Student: One residue at this site has no side chain at all: a glycine in a loop, just past a helix. The target is a bacterial Uma2 family endonuclease, possibly a single domain of it, and the binder is a nanobody.

The target sequence is: MTQLIRLLDPFVRGHGLGEIFPGPIDILFGEGDYLEPDLVFVSAGDAHLVTDRGVEGPPDLIVEIVSPSTAARDRGLKRDRYRLFGVPEYWVVDPHASSVEVWHFADGADACQAFASEETLQWRPRPDGPALAIDVAELVGGR

The starting nanobody is: QVQLQESGGGLVQPGGSLRLSCAASGTTVSESAMGWYRQAPGKERELVASINPIGFIKYAESVEGRFTISRDNVKNTLYLQMNSLKPEDTAMYYCRDKRTDSWGQGTQVTVSS

Predicted complex (target, then binder):
């Protein structure tokens, strides 16, 4: 968690892109449905979603940091729920496997790009905006 | 290649009604968080209404009870029914597909006596 905030927060703040919220945070999808992801990003254009109850609608990015006991659920059931609630981008950070899996749901429901610890992840919160190059080894907790 | 085309704006007197349409191509409205936003001169763009893929709807407090968002999945079109219009509803109204971060070009709504 700390490394994820350290890598993302300066970039989003420095470019006025939005806000990073670490967990615990409730994402409210309606009628009592909610999820508690490890980290979310809400773009500046969607700042109205952020209330004293949590995030009241789909954030632009959801990140789950998995453990061996949660990994299948985060890659399966939770991923499908985030997609159906309208979240455009989803990351599964696996410190045990030293990997990050990225879903951009606009590219298809099963569209996933996996990154190993030696690779660089490019994150572009807006299609026409700046990108952040992230060293995956730093993201998954490597020093 | 996502295209969102708004229509249905115009000039209307206070208390009147308008129905906005957003015809979509290159995206499927039922698979995205879709929304209507508005921007009045000198103000920031604000959410008016949104609907997510499972049908959860959210309204801005200022329009709740007066506006109704809906979609027609066969026509791939998003709607905004606006009733009991007030001068403060005057703005450019935009359709948005959050999944692709795509915006329409907008349709003007003007409420004046």
């Amino acid at each position: 968690m700390t490394q994820l905030i350290r890598l993302l927060d300066p970039f989003v703040r420095g470019h006025g892109l939005g806000e990073i919220f670490p967990g615990p945070i409730d994402i409210l999808f309606g009628e009592g449905d909610y999820l508690e992801p490890d980290l979310v990003f809400v773009s500046a254009g969607d700042a109205h979603l952020v209330t004293d109850r949590g995030v009241e609608g789909p954030p632009d990015l959801i990140v789950e940091i998995v453990s061996p006991s949660t990994a299948a659920r985060d890659r399966g059931l939770k991923r499908d729920r985030y997609r159906l609630f309208g979240v455009p981008e989803y990351w599964v950070v696996d410190p045990h496997a030293s990997s990050v899996e990225v879903w951009h749901f606009a590219d298809g429901a099963d569209a996933c790009q996996a990154f190993a610890s030696e690779e660089t992840l490019q994150w572009r919160p807006r299609p026409d905006g700046p990108a952040l190059a992230i060293d995956v080894a730093e993201l998954v907790g490597g020093r | 290649q996502v295209q969102l085309q708004e229509s249905g704006g115009g000039l209307v007197q206070p208390g009147g009604s308008l129905r906005l349409s957003c015809a979509a191509s290159g995206t499927t409205v039922s698979e995205s968080a879709m929304g209507w936003y508005r921007q009045a001169p000198g103000k920031e763009r604000e959410l008016v209404a949104s609907i997510n893929p499972i049908g959860f709807i959210k309204y801005a407090e200022s329009v709740e009870g007066r506006f109704t968002i809906s979609r027609d999945n066969v026509k791939n079109t998003l709607y905004l029914q606006m009733n009991s219009l007030k001068p403060e509803d005057t703005a450019m109204y935009y359709c948005r597909d959050k999944r692709t971060d795509s915006w329409g070009q907008g349709t003007q709504v003007t409420v004046s006596s």

Tutor: That glycine is the target's Gly86, numbering each chain sequentially rather than by an antibody scheme. All the structures and binding changes here are computed predictions, not experimental observations.

Student: What does the swap Arg99Ser do to the nanobody?

Tutor: It is predicted to weaken binding. Arg99, in CDR3, lies against the target's Phe105 and Ala106. Serine is probably too short to cover them, though the mutant cannot be placed reliably on the target.

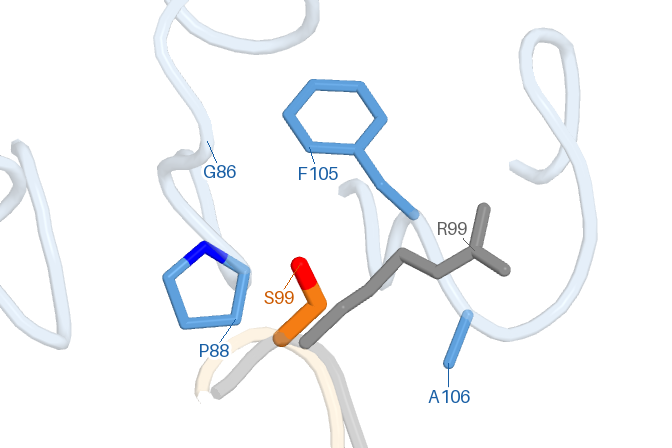
Arg99Ser laid onto the earlier design's pose near target Phe105 and Ala106, with the old side chain gray, the new one orange and target residues blue. Each close-up shows one of several predicted models, with close polar atoms joined by dashes; the description keeps to bonds found in a majority of the models.

Student: And Lys58Asn?

Tutor: The predicted effect is negative. This CDR2 lysine forms a salt bridge with the target's Glu56, which a shorter, neutral asparagine cannot do. The mutant's pose is uncertain, so the cause is too. The starting design remains our baseline.

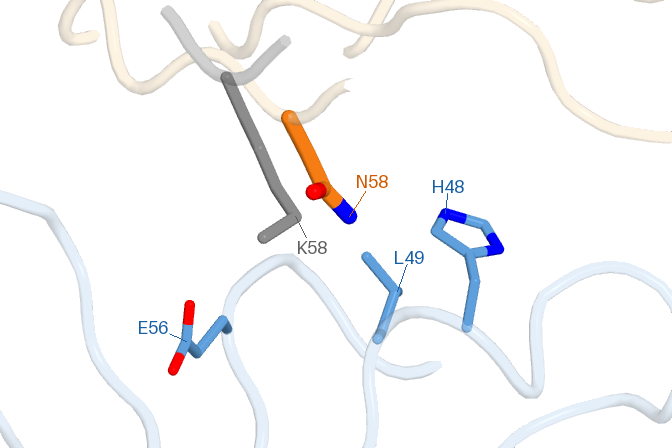
Lys58Asn with target His48, Leu49 and Glu56.

Student: What about Asn52Val?

Tutor: It is predicted to strengthen binding greatly, and becomes the baseline. Asn52, in CDR2, only grazes the target's Phe29 and Phe85, whereas valine settles against Pro58 and Phe85. Nearby, the binder's Ile54 gains a backbone-to-backbone hydrogen bond with target Leu84, and the binder's Phe56 picks up target Asp33 and Phe85. A nonpolar side chain seems to suit these greasy rings better than an amide, seating the whole loop more closely.

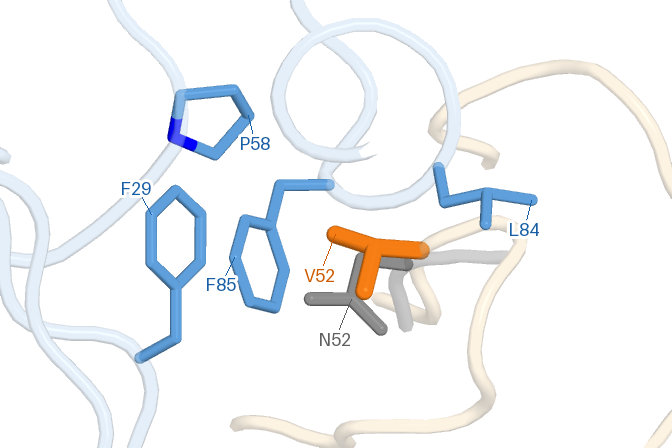
Asn52Val with target Phe29, Pro58, Leu84 and Phe85.

Student: How do Pro53Leu and Arg96Tyr fare together?

Tutor: Their predicted effect is strongly negative. In the baseline, CDR2's Pro53 rests on target Leu84 and Gly86, and CDR3's Arg96 forms a salt bridge with target Asp46. The swaps remove a rigid ring and a charge, but with no trustworthy pose and both changed at once, neither can be singled out.

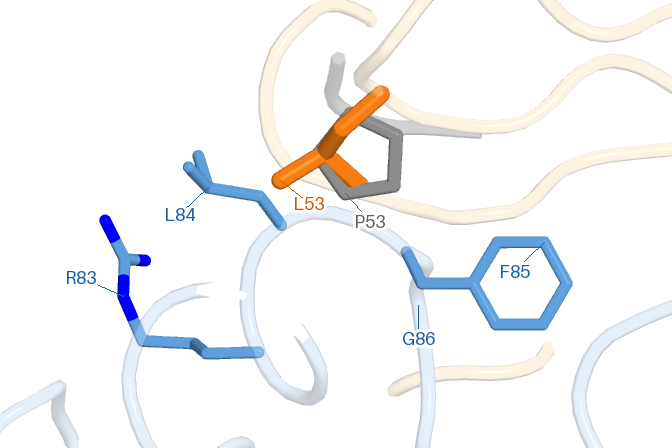
Pro53Leu with target Arg83, Leu84, Phe85 and Gly86.

Student: And Arg96His with Arg99Ile?

Tutor: This pair is predicted to strengthen binding, and both swaps carry forward. His96 gives up the salt bridge to target Asp46 and makes no lasting contact. Ile99 loses arginine's hydrogen bond to the target's Phe105 backbone, but keeps touching Phe105 and Ala106 and adds Gly86 and Pro88. Covering that nonpolar patch may outweigh the lost polar bonds, although the credit belongs to the pair.

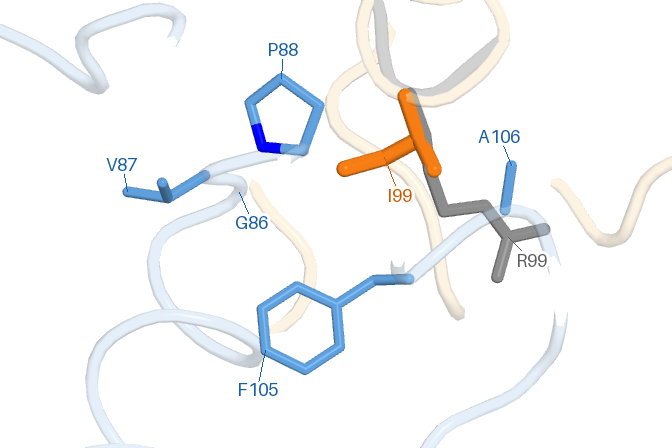
Arg99Ile with target Gly86, Pro88, Phe105 and Ala106.

Student: What happens with Ile99Val and Thr100Tyr?

Tutor: They are predicted to weaken binding. The smaller valine retains only target Ala106, letting go of Gly86, Pro88 and Phe105. Next door in CDR3, Tyr100 touches Ala106 as threonine does and adds a hydrogen bond to its backbone. The lost coverage could explain the result, but the swaps are not separated.

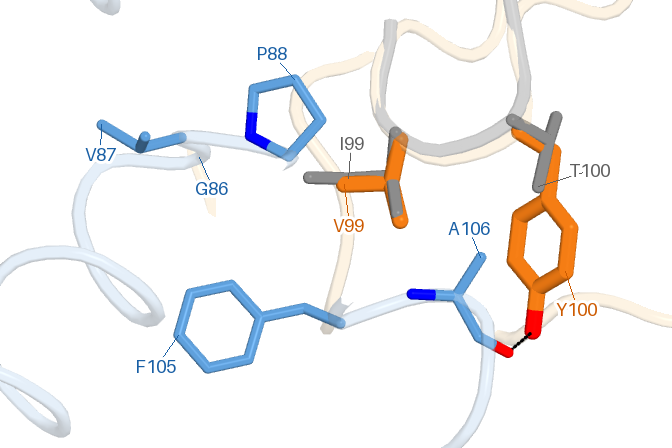
Ile99Val and Thr100Tyr with target Gly86, Pro88, Phe105 and Ala106.

Student: What does Phe56Ile do?

Tutor: Predicted binding is about the same, so phenylalanine stays. In this baseline, the CDR2 ring touches target Phe29, while isoleucine touches both Phe29 and Phe85. The binder's Lys58 gains a hydrogen bond to the backbone of target Glu56, but its Val52 loses target Pro58. These changes may roughly cancel.

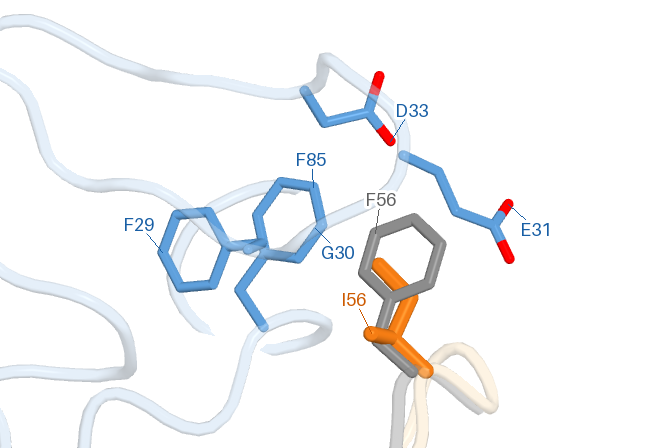
Phe56Ile with target Phe29, Asp33 and Phe85.

Student: And Lys58His?

Tutor: The predicted effect is neutral, and lysine is kept. Histidine merely brushes target Glu56, so the salt bridge goes at no evident cost. That bridge therefore seems dispensable here, and its loss is a doubtful explanation for the asparagine result.

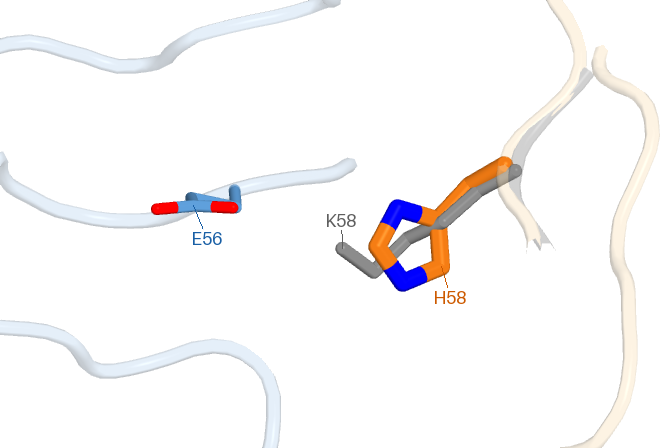
Lys58His with target Glu56.

Student: How about Asp101Tyr?

Tutor: This swap is predicted to strengthen binding and joins the baseline. Asp101, in CDR3, touches the target's Pro127; tyrosine reaches both Pro127 and Pro88. Aromatic rings stack well on prolines, which plausibly makes tyrosine a better partner than a charged carboxylate.

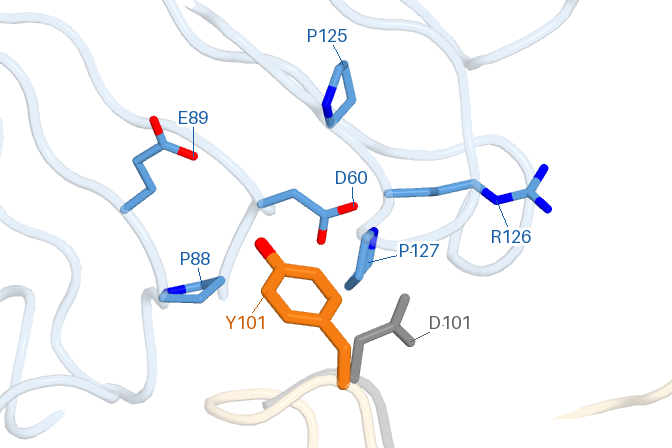
Asp101Tyr with target Asp60, Pro88 and Pro127.

Student: What does Tyr101Leu give?

Tutor: A negative predicted effect. Leucine holds on to target Pro127 but loses Pro88. In this baseline, being nonpolar is apparently not enough, and tyrosine's reach seems to matter.

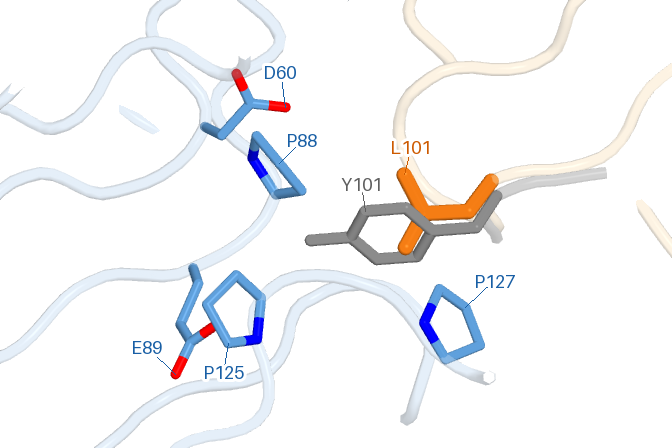
Tyr101Leu with target Pro88 and Pro127.

Student: And Ile99Phe?

Tutor: The predicted effect is positive, making this mutant the baseline. Phenylalanine keeps the target's Gly86, Pro88, Phe105 and Ala106, and extends to Arg83 and Val87. Since glycine leaves its backbone exposed, a flat ring can probably lie close there. The gain comes even though the binder's Pro53 loses target Gly86 and its Tyr101 loses target Pro88.

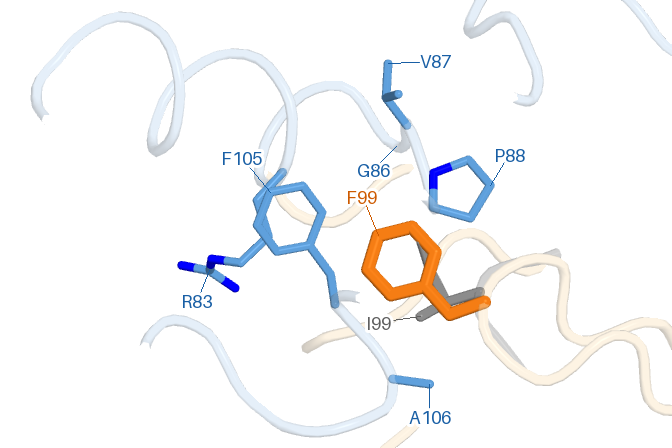
Ile99Phe with target Arg83, Gly86, Val87, Pro88, Phe105 and Ala106.

Student: What about Phe99Pro?

Tutor: It is predicted to weaken binding sharply. Proline leaves most of that patch bare, just skimming target Pro88 and Ala106, and may also distort CDR3. The binder's Val52 loses target Gly86. Its Tyr37, Pro53 and Lys58 gain contacts with target His48, Gly86 and Glu56 respectively, the last a salt bridge, but these evidently do not compensate.

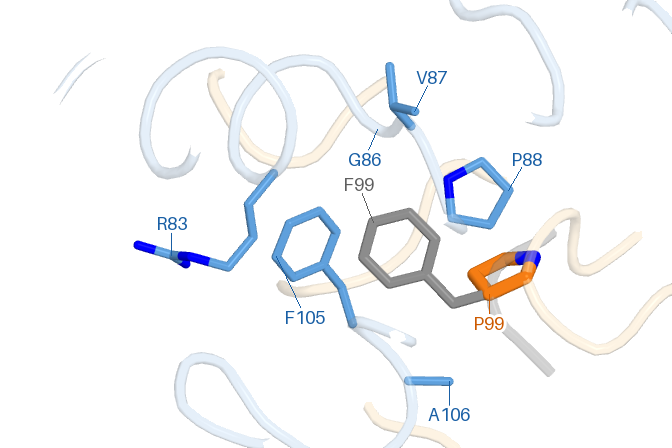
Phe99Pro with target Gly86, Pro88, Phe105 and Ala106.

Student: How does the mutant with Lys58Ile and Phe99Trp compare?

Tutor: Its predicted effect is negative. Lys58 now rests against target Leu49, while isoleucine makes only glancing contact with that residue and its surroundings. Tryptophan covers the same target residues as phenylalanine and adds hydrogen bonds to the Gly86 and Val87 backbone, and the binder's Pro53 regains Gly86. Either swap could be responsible; extra contacts do not guarantee a better prediction.

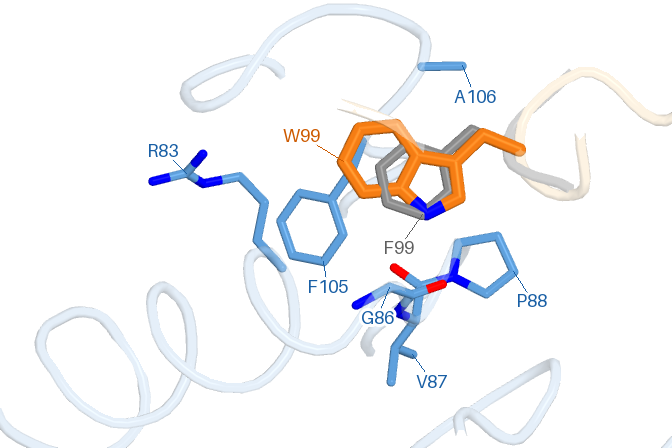
Phe99Trp with target Arg83, Gly86, Val87, Pro88 and Phe105.

Student: And Phe99Tyr alone?

Tutor: It is predicted to weaken binding. Tyrosine trades phenylalanine's close fit against target Arg83 for a hydrogen bond to its backbone, keeping the other contacts. Perhaps that bond does not repay the cost of taking a hydroxyl out of water.

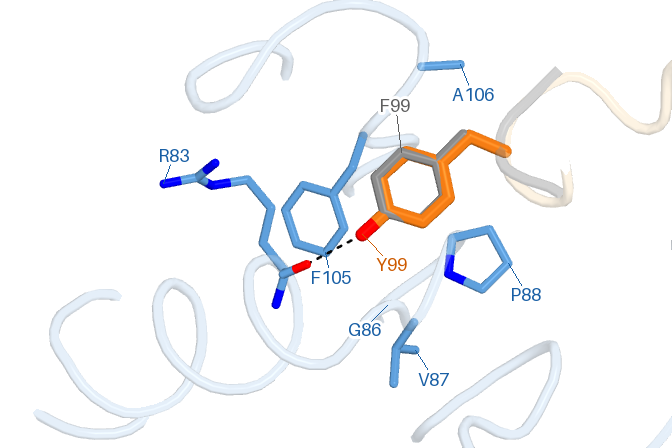
Phe99Tyr with target Arg83, Gly86, Pro88 and Phe105.

Student: What does Phe56Ile do on the current baseline?

Tutor: Again, predicted binding hardly changes, and phenylalanine remains. Isoleucine keeps target Phe29 and Phe85 while dropping target Asp33. Either hydrophobic side chain appears adequate beside those rings.

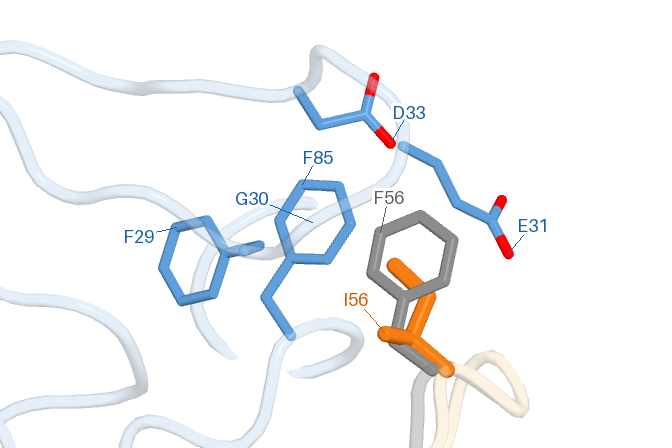
Phe56Ile with target Phe29, Asp33 and Phe85.

Student: And the binder swap Ala33Asp?

Tutor: The predicted effect is large and negative. This CDR1 position touches target Gly86 before and after, and the binder's Phe56 loses target Asp33. Those contacts alone hardly explain the drop. A likely reason is that a carboxylate is pressed against the glycine with no positive partner.

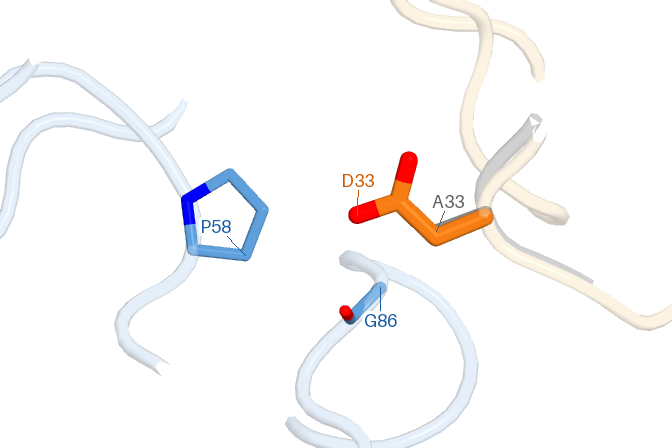
Binder Ala33Asp with target Pro58 and Gly86.

Student: What about Tyr101Ile?

Tutor: Binding is predicted to stay much the same, so tyrosine is retained. Both side chains touch just target Pro127. With Phe99 present, tyrosine no longer reaches target Pro88, which may be why isoleucine matches it here whereas leucine falls short in the earlier baseline.

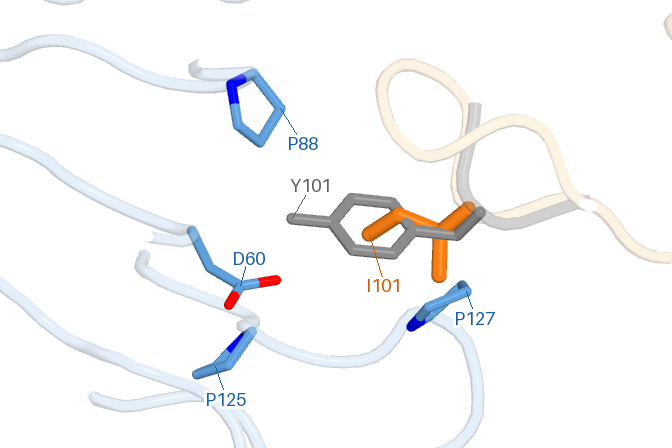
Tyr101Ile with target Pro88 and Pro127.

Student: And Lys98Ile?

Tutor: It is predicted to weaken binding severely. This CDR3 lysine forms salt bridges with target Asp46 and Asp60, hydrogen-bonds to the backbone of target Pro58, and lies along Pro58 and Pro88. Isoleucine can supply neither the charge nor that hydrogen bond, which probably explains the loss, though the mutant's position on the target is unresolved.

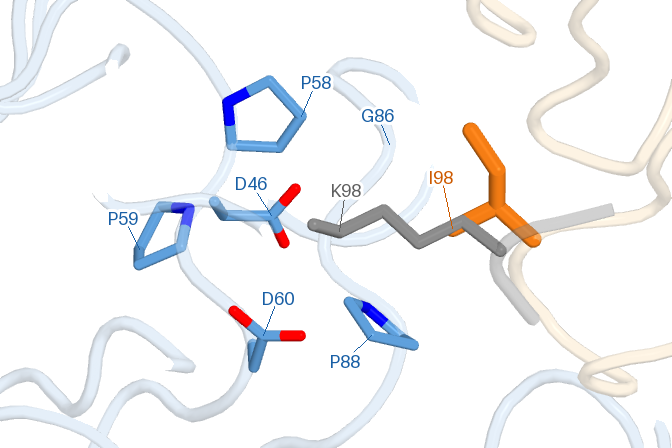
Lys98Ile with target Asp46, Pro58, Asp60 and Pro88.

Student: Which design comes out best overall?

Tutor: The one carrying Asn52Val, Arg96His, Arg99Phe and Asp101Tyr. It is predicted to bind far more strongly than the start, with a confidently modelled interface.

Its sequence is: QVQLQESGGGLVQPGGSLRLSCAASGTTVSESAMGWYRQAPGKERELVASIVPIGFIKYAESVEGRFTISRDNVKNTLYLQMNSLKPEDTAMYYCHDKFTYSWGQGTQVTVSS

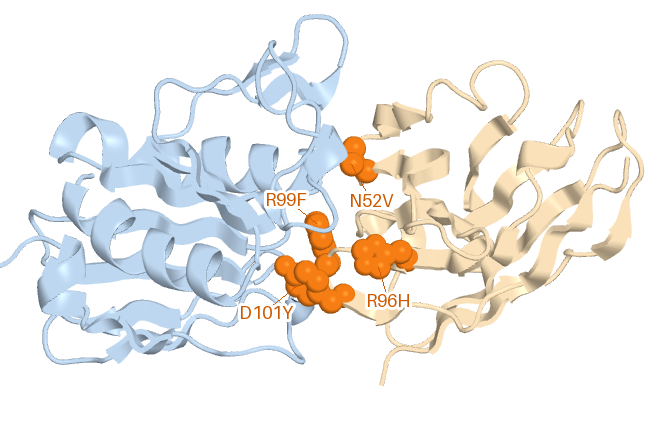
The whole final complex, with the target pale blue, the binder pale orange and the side chains that differ from the start as orange spheres.

Student: So what does this target want from a binder?

Tutor: The predictions favor a well-placed positive charge with nonpolar surface around it. Binder Lys98 supplies the charge for target Asp46 and Asp60. At binder position 99, they favor phenylalanine spread across target Gly86, Pro88, Phe105 and Ala106. At 52, they favor a compact hydrophobic residue, valine, against target Pro58 and Phe85, with binder Pro53 and Ile54 lying along target Leu84.

There is more freedom elsewhere on the binder. Position 56 accepts phenylalanine or isoleucine beside target Phe29, and 101 accepts tyrosine or isoleucine on target Pro127 once Phe99 is present. The salt bridges from 58 and 96 appear optional.

The predictions argue against making 98 hydrophobic, putting an acid in place of the small Ala33, or using asparagine at 52 or 58. At 99, they disfavor short side chains, proline and even an added hydroxyl on the ring.